The starting design is a 76-residue minibinder that lays its first helix and the following loop against the strands of its target, a protease inhibitor I42 family protein from Aestuariivita.

Target sequence: MPGDLVIVTQQDRGREVPVSAGQVIELHLPENPTTGMRWSFDDHAGVEILEDRNDLTPNSAPGAASHRVFVLKILGGDTQLRLHRGQAWEPGTEPDATFDLRLRIE

Starting binder: SNYIEYLRILKRLVKEGKDLARPFKINEAIFIYDGLEIRNPYFYIKGEEIKIKLEDGKELTLSKDEFIKIVDEVLN

Computed backbone of the complex, before any changes:
């Protein structure tokens, strides 16, 4: 059966999203692979990462806009997602973006 | 500016037969369909029915094929 899919994008930063058991979240965040800046979870307790990929516009020139996609299974309980975008080769440097979202089980 | 990518996401969901658990809003989007200005729409995707709710309260109800055609026209 088509699933109960929740699409989350940067438009939802800082918000609270009601979710139900069995729903899957597709989280889309901007990420340009040519810059070396990558999204990472600060913590992902409460969700299981099912997929972690980049989606690129077909036939795009190098450096074209793209986004990182995380597909998350909700494990239960209210959860806060926190992510940061930073240099993968120099952990601990200041991130250039952050994302946070509260998931509320209804 | 990002509405193009969001439309691609919705088109993929429709082609894959996936339902949205709740309406999806695209902020700061303006495009034209059939002479009607579509601004900051909400998208409802459930089964064979796609609805677009506009800022002025109007709703468009579309089949999958009609929705894909609209997205393809906007993207081209």
């Amino acid at each position: 059966m088509p699933g109960d899919l929740v699409i989350v994008t940067q438009q939802d930063r800082g918000r609270e999203v009601p979710v139900s058991a069995g729903q899957v979240i597709e989280l889309h965040l901007p990420e340009n692979p040519t810059t070396g800046m990558r999204w990472s979870f600060d913590d992902h307790a409460g969700v299981e990462i099912l997929e972690d990929r980049n989606d690129l516009t077909p036939n795009s020139a190098p450096g074209a806009a793209s986004h990182r996609v995380f597909v998350l299974k909700i494990l239960g309980g209210d959860t806060q997602l926190r992510l940061h975008r930073g240099q993968a080769w120099e952990p601990g440097t200041e991130p250039d973006a952050t994302f946070d979202l509260r998931l509320r089980i209804e | 500016s990002n509405y193009i990518e969001y439309l691609r996401i919705l088109k993929r969901l429709v082609k894959e037969g996936k339902d949205l658990a709740r309406p999806f809003k695209i902020n700061e989007a303006i495009f034209i369909y059939d002479g009607l200005e579509i601004r900051n729409p909400y998208f409802y995707i459930k089964g064979e029915e796609i609805k677009i709710k506009l800022e002025d309260g109007k709703e468009l109800t579309l089949s999958k094929d009609e929705f894909i055609k609209i997205v393809d026209e906007v993207l081209n």

From the binder's helix, Tyr6 rests on target Thr9 and Gln11, Ile9 on target Ile7 and His28, and Leu13 on target Ile7. Binder Glu5 hydrogen-bonds to target His67, and binder Arg12 forms a salt bridge with target Glu26, though it also lies near target Arg53. The binder's loop brings Leu20 and Phe24 onto target Ile7, and its backbone hydrogen-bonds to target Leu5 and Gln11.

All structures here, and the binding outcomes drawn from them, are computed rather than measured. Each round alters the current lead, the best binder so far, and is judged against it.

In round one, phenylalanine in place of Ile9 is predicted to weaken binding. The isoleucine sits against target Ile7 and His28, whereas the phenylalanine meets target Thr34, with the binder in a different pose. The ring probably does not fit the original site, and the starting design stays.

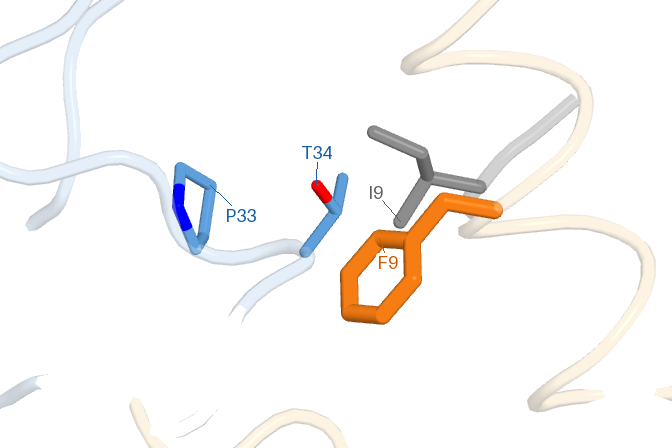
Phenylalanine (new, orange) in place of Ile9 (old, gray), with target Pro33 and Thr34 in blue and the old binder laid onto the new pose. Throughout, dashed lines are the polar contacts of just the one model drawn; the text follows the consensus of the predictions, so the two can differ.

Round two puts methionine in place of Arg8, in the first helix, and is predicted to strengthen binding. The arginine only grazes target Thr57, while the methionine settles against it. An uncharged, hydrophobic side chain may suit this edge of the interface better than a charged one. This design becomes the current lead.

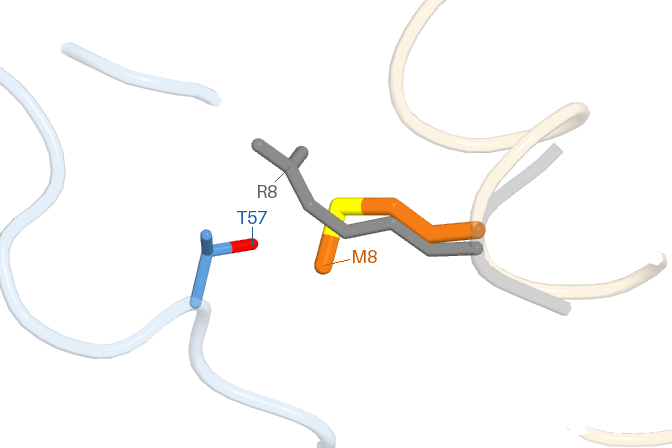
Methionine in place of Arg8, beside target Thr57.

Aspartate in place of Glu5, in round three, leaves predicted binding about the same. In the current lead this helix glutamate leans on target Ala65, and the shorter aspartate just brushes target His67. The glutamate's extra reach seems to matter little, and the change is not kept.

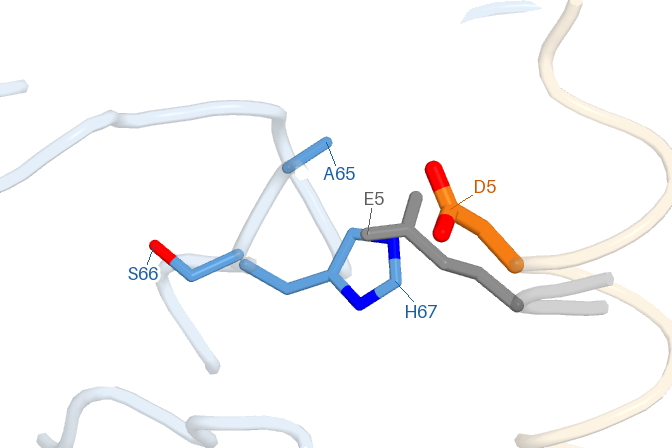
Aspartate in place of Glu5, with target Ala65, Ser66 and His67.

Round four combines threonine in place of Ile9 with threonine in place of Lys25, and is computed to be strongly unfavorable. Binder Thr9 keeps target His28 but loses target Ile7, while the loop backbone at position 25 still bonds to target Gln11. Elsewhere, binder Tyr6 leaves target Gln11, and binder Ile4 and Leu13 pick up target Thr57 and Leu5, respectively. Lost hydrophobic contact at position 9 is the likelier cause, though this round cannot separate the changes. Both are dropped.

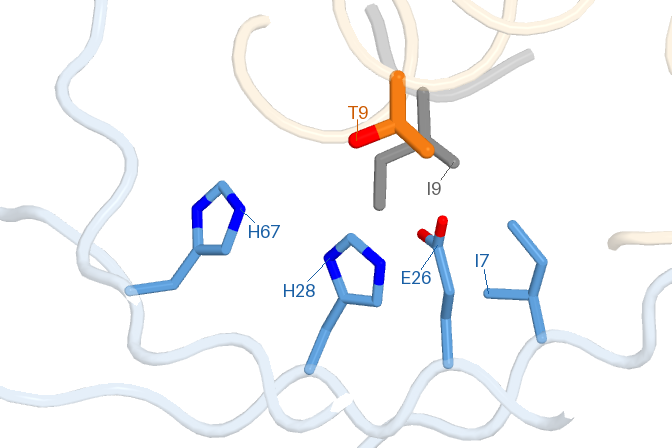
Threonine in place of Ile9, among target Ile7, Glu26, His28 and His67.

With phenylalanine in place of Met8 and glutamate in place of Lys25, round five is computed to be roughly neutral. The ring lies on target Pro58, where the methionine lay on target Thr57. Position 25 keeps its hydrogen bond to target Gln11 despite the reversed charge, as one would expect of a bond made by the backbone. The current lead stands.

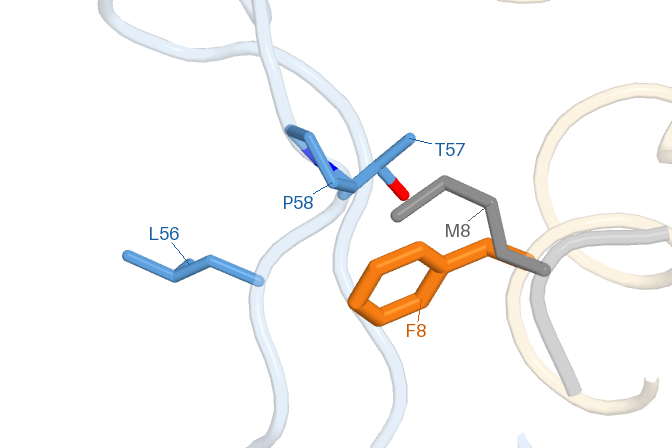
Phenylalanine in place of Met8, with target Leu56, Thr57 and Pro58.

Leucine in place of Arg22, in round six, is predicted to impair binding severely. This loop arginine hydrogen-bonds to the backbone of target Ile7, forms a salt bridge with target Asp12 and rests against target Val17. Leucine can supply neither polar interaction, which may be why the variant cannot be placed reliably on the target. Arginine stays.

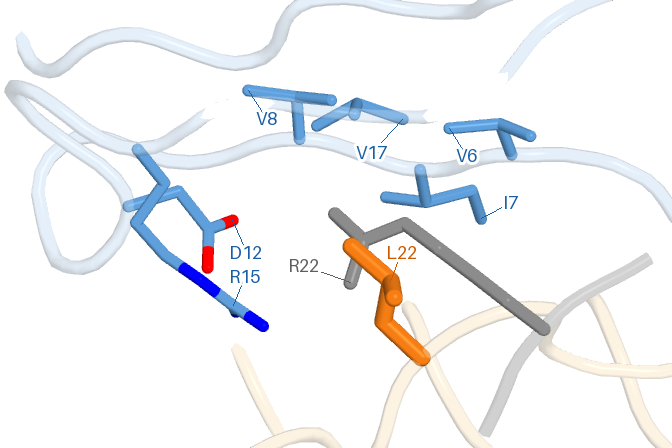
Leucine in place of Arg22, with target Val6, Ile7, Val8, Asp12, Arg15 and Val17.

Round seven, glutamine in place of Asn2, makes no appreciable difference to predicted binding. At the start of the helix, the asparagine hardly reaches target Gln10, and the glutamine finds no lasting partner. Binder Met8 also slips off target Thr57 at no evident cost. The change is set aside.

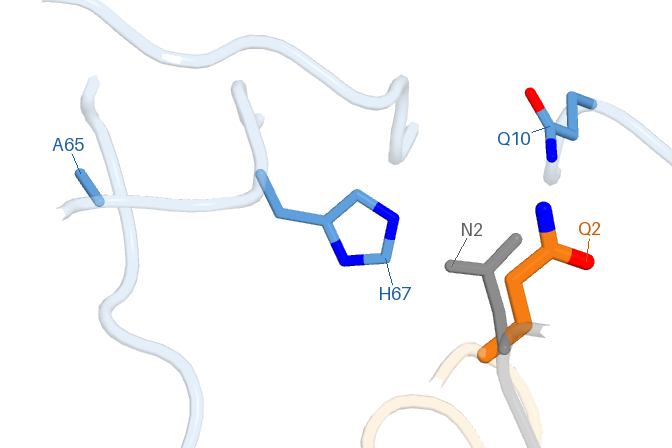
Glutamine in place of Asn2, with target Gln10, Ala65 and His67.

In round eight, valine in place of Ile26 is computed to be unfavorable. Both side chains merely skim target Gln11, so the contacts do not explain the result. The extra carbon may help support the binder's own loop, and isoleucine is retained.

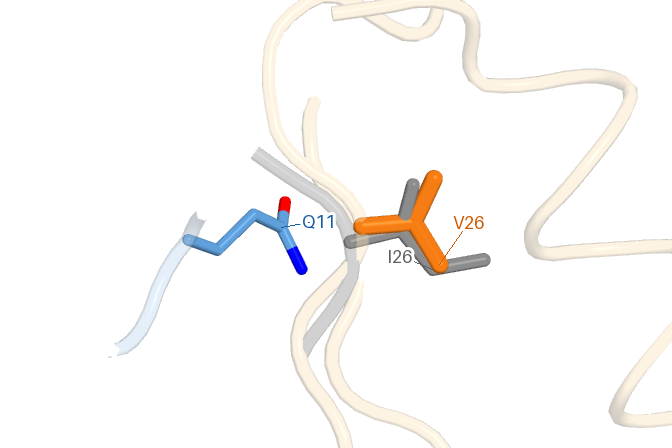
Valine in place of Ile26, near target Gln11.

Asparagine in place of Asp19, in round nine, is predicted to improve binding. This loop position pairs its backbone with that of target Leu5, which holds the aspartate close to another negative charge, target Asp4. Asparagine keeps the backbone bond and lies against that acid, so relief of repulsion is a plausible explanation. Binder Arg22 also gains contact with target Val6. The change joins Met8 in the current lead.

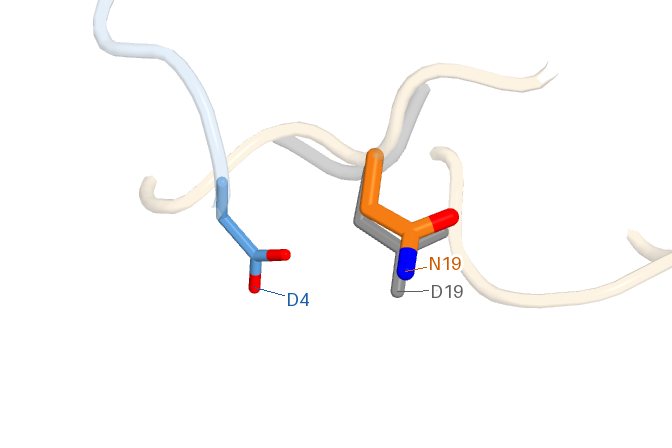
Asparagine in place of Asp19, next to target Asp4.

Round ten puts valine in place of Ile9 and is predicted to weaken binding greatly. Valine still touches target His28 but falls short of target Ile7, and binder Lys18 loses its contact with target Leu5. Since valine is also hydrophobic and branched, while the larger phenylalanine changes the pose, the site appears to need isoleucine's particular length and shape. Ile9 remains.

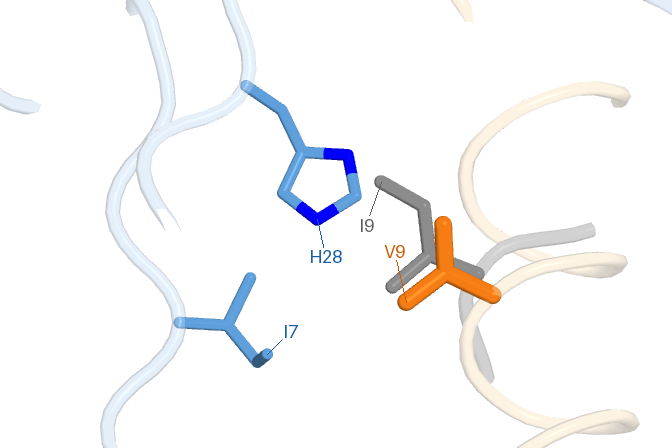
Valine in place of Ile9, with target Ile7 and His28.

In round eleven, isoleucine in place of Val14 together with leucine in place of Tyr44 is computed to be favorable. Position 14 lies in the binder's first helix and position 44 in its third strand, and neither consistently touches the target before or after. Binder Leu20 gains target Leu5, while binder Asn19 comes away from target Asp4. The effect is presumably indirect, perhaps through the binder's own packing, and cannot be assigned to either change alone. Both pass into the current lead.

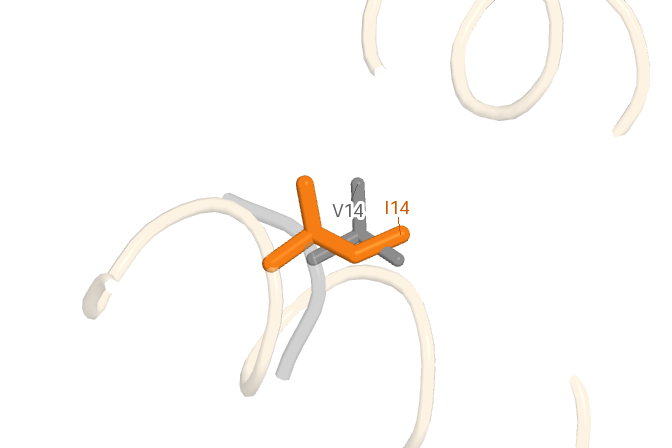
Isoleucine in place of Val14, with no target residue near enough to draw.

Threonine in place of Tyr6, in round twelve, is predicted to impair binding sharply. The tyrosine spans target Thr9 and Gln11 from the helix, whereas threonine makes no stable contact. The binder's loop is affected too, with Leu20 no longer resting on target Leu5, nor Asn27 on target Gln11. The broad ring probably helps seat this end of the interface, and it is kept.

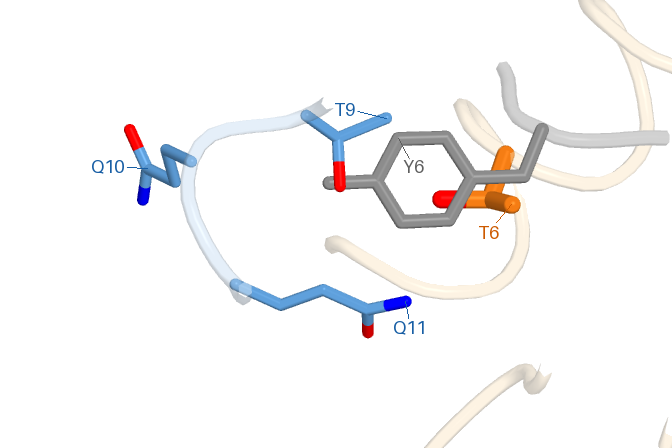
Threonine in place of Tyr6, with target Thr9, Gln10 and Gln11.

Predicted binding is essentially unchanged in round thirteen, with leucine in place of Met8. The methionine now lies across target Thr57 and Pro58, and the leucine holds neither. This suggests that the gain in round two owes more to removing arginine than to methionine's own contacts. The current lead keeps Met8.

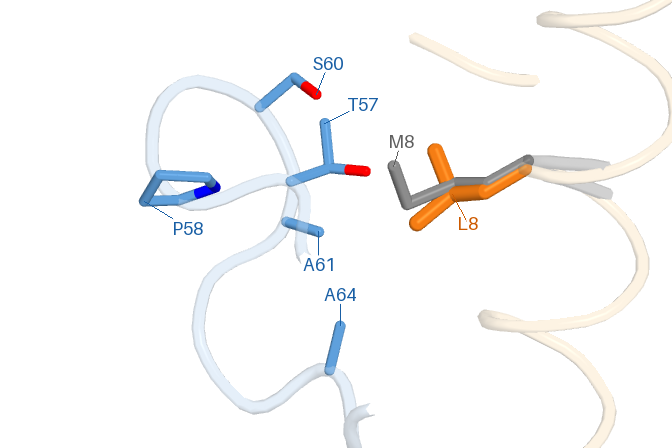
Leucine in place of Met8, with target Thr57, Pro58, Ser60, Ala61 and Ala64.

Round fourteen, valine in place of Asn19, is computed to be about neutral. Valine preserves the backbone bond to target Leu5 and touches target Asp4, while binder Leu13 gains target Leu5. That two such different uncharged residues perform alike supports the idea that losing the negative charge is what counts. Asparagine stays.

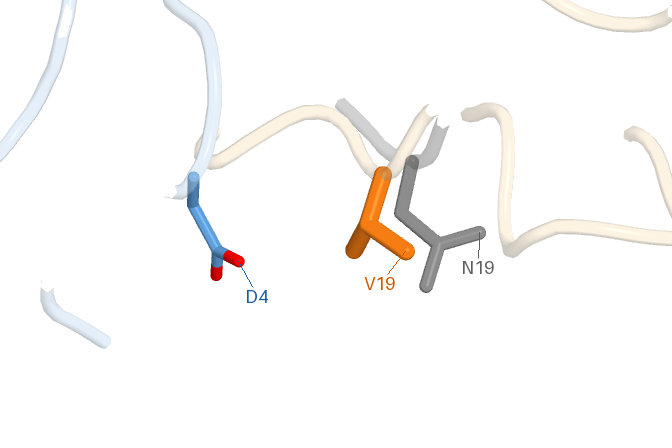
Valine in place of Asn19, beside target Asp4.

In round fifteen, leucine in place of Lys18 is predicted to weaken binding. Either loop residue lies against target Leu5, but in the variant binder Leu20 no longer does. The direct contact offers no explanation, although a small shift of the loop might. The change is discarded.

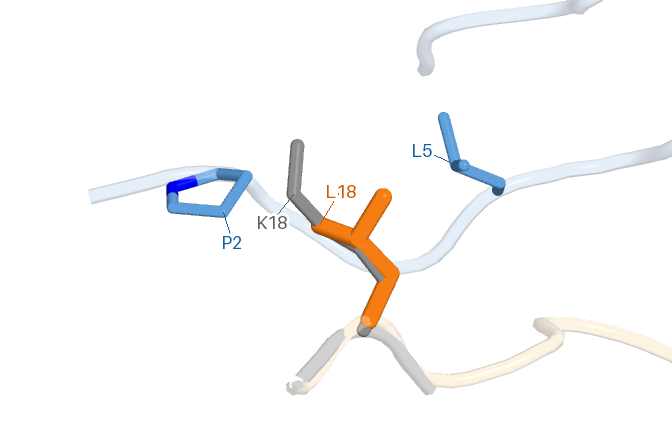
Leucine in place of Lys18, with target Pro2 and Leu5.

Glutamate in place of Leu13, in round sixteen, is computed to be highly unfavorable. The helix leucine covers target Ile7, and with glutamate the binder has no dependable docked position. A carboxylate would probably be costly to bury in this hydrophobic patch, and target Glu26 might repel it as well. Leucine is retained.

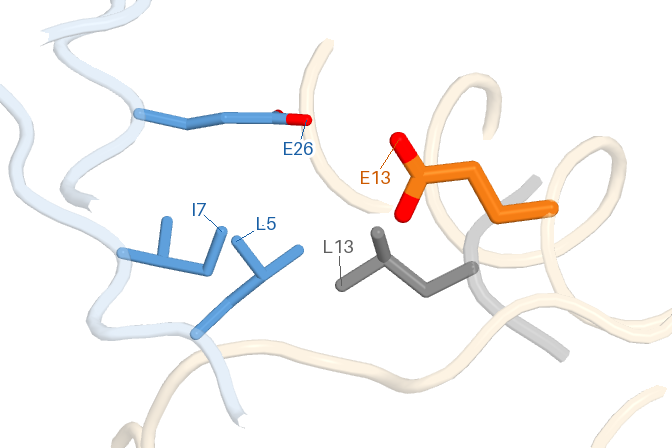
Glutamate in place of Leu13, with the variant laid onto the earlier design's pose beside target Leu5, Ile7 and Glu26.

Round seventeen pairs serine in place of Ala21 with lysine in place of Arg22, and is predicted to weaken binding by a wide margin. Serine keeps the backbone pairing with target Leu5 and adds a hydrogen bond to that backbone, but loses alanine's contact with target Asp4. Lysine meets target Pro18, where arginine lay on target Val6. Preserving the positive charge does not protect this pair of loop changes, though either could be responsible. Neither is kept.

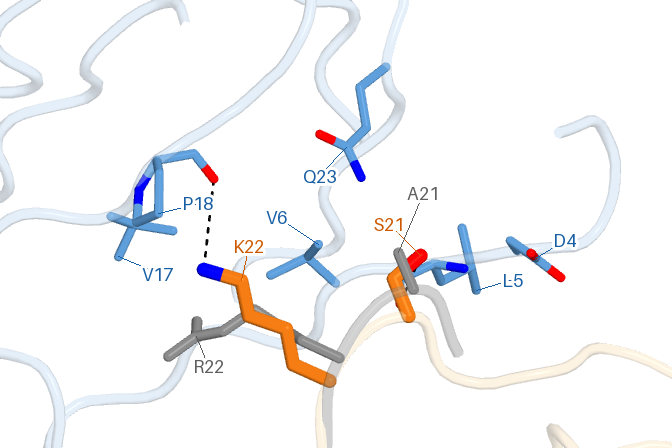
Serine in place of Ala21 and lysine in place of Arg22, with target Asp4, Leu5, Val6, Val17, Pro18 and Gln23.

Threonine in place of Arg22, in round eighteen, is predicted to impair binding. Arginine rests on target Val6, while the short threonine makes only glancing contact with target Leu5 and Val6. Taken with the leucine and lysine variants, this suggests that arginine's combination of reach and guanidinium group suits the site. The current lead is unchanged.

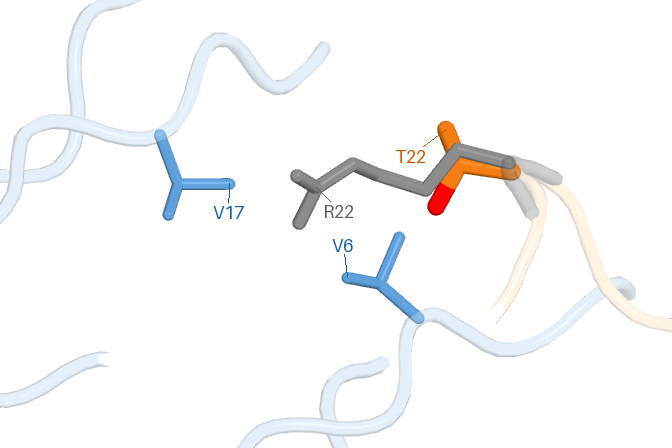
Threonine in place of Arg22, with target Val6 and Val17.

The best design overall is the one from round eleven, with methionine in place of Arg8, isoleucine in place of Val14, asparagine in place of Asp19 and leucine in place of Tyr44. It is predicted to bind far better than the starting design, and its interface is modelled with confidence.

Final binder: SNYIEYLMILKRLIKEGKNLARPFKINEAIFIYDGLEIRNPYFLIKGEEIKIKLEDGKELTLSKDEFIKIVDEVLN

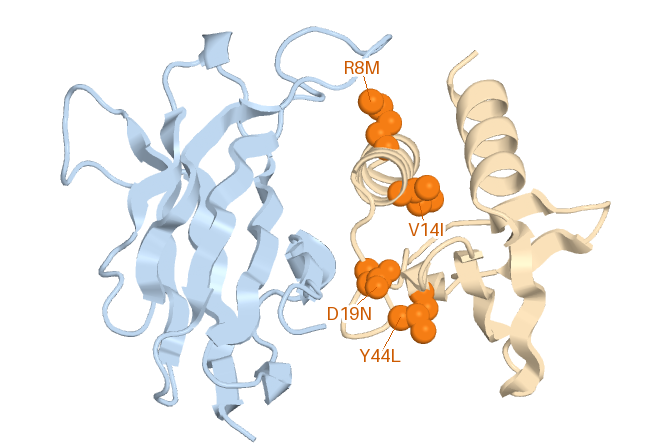
The whole final complex, with the target pale blue, the binder pale orange and the side chains that differ from the start as orange spheres.

For this target, the predictions favor a close-fitting hydrophobic cover over target Ile7, made by binder Ile9 and Leu13 along with Leu20 and Phe24, although those last two are untested. They also favor tyrosine at binder position 6, across target Thr9 and Gln11, and arginine at binder position 22, beside target Val6. The binder's loop holds its backbone against target Leu5 and Gln11, and does best with Lys18 and Ile26 left alone. Uncharged residues are preferred at binder position 19, next to target Asp4, and hydrophobic ones at binder position 8, with some freedom of shape at both. Binder Ile14 and Leu44 are favored as a pair away from the interface, and binder positions 2 and 5 tolerate conservative changes. On the binder, the predictions argue against a larger or smaller residue at position 9, a negative charge at 13 or 19, and a shorter side chain at 6 or 22.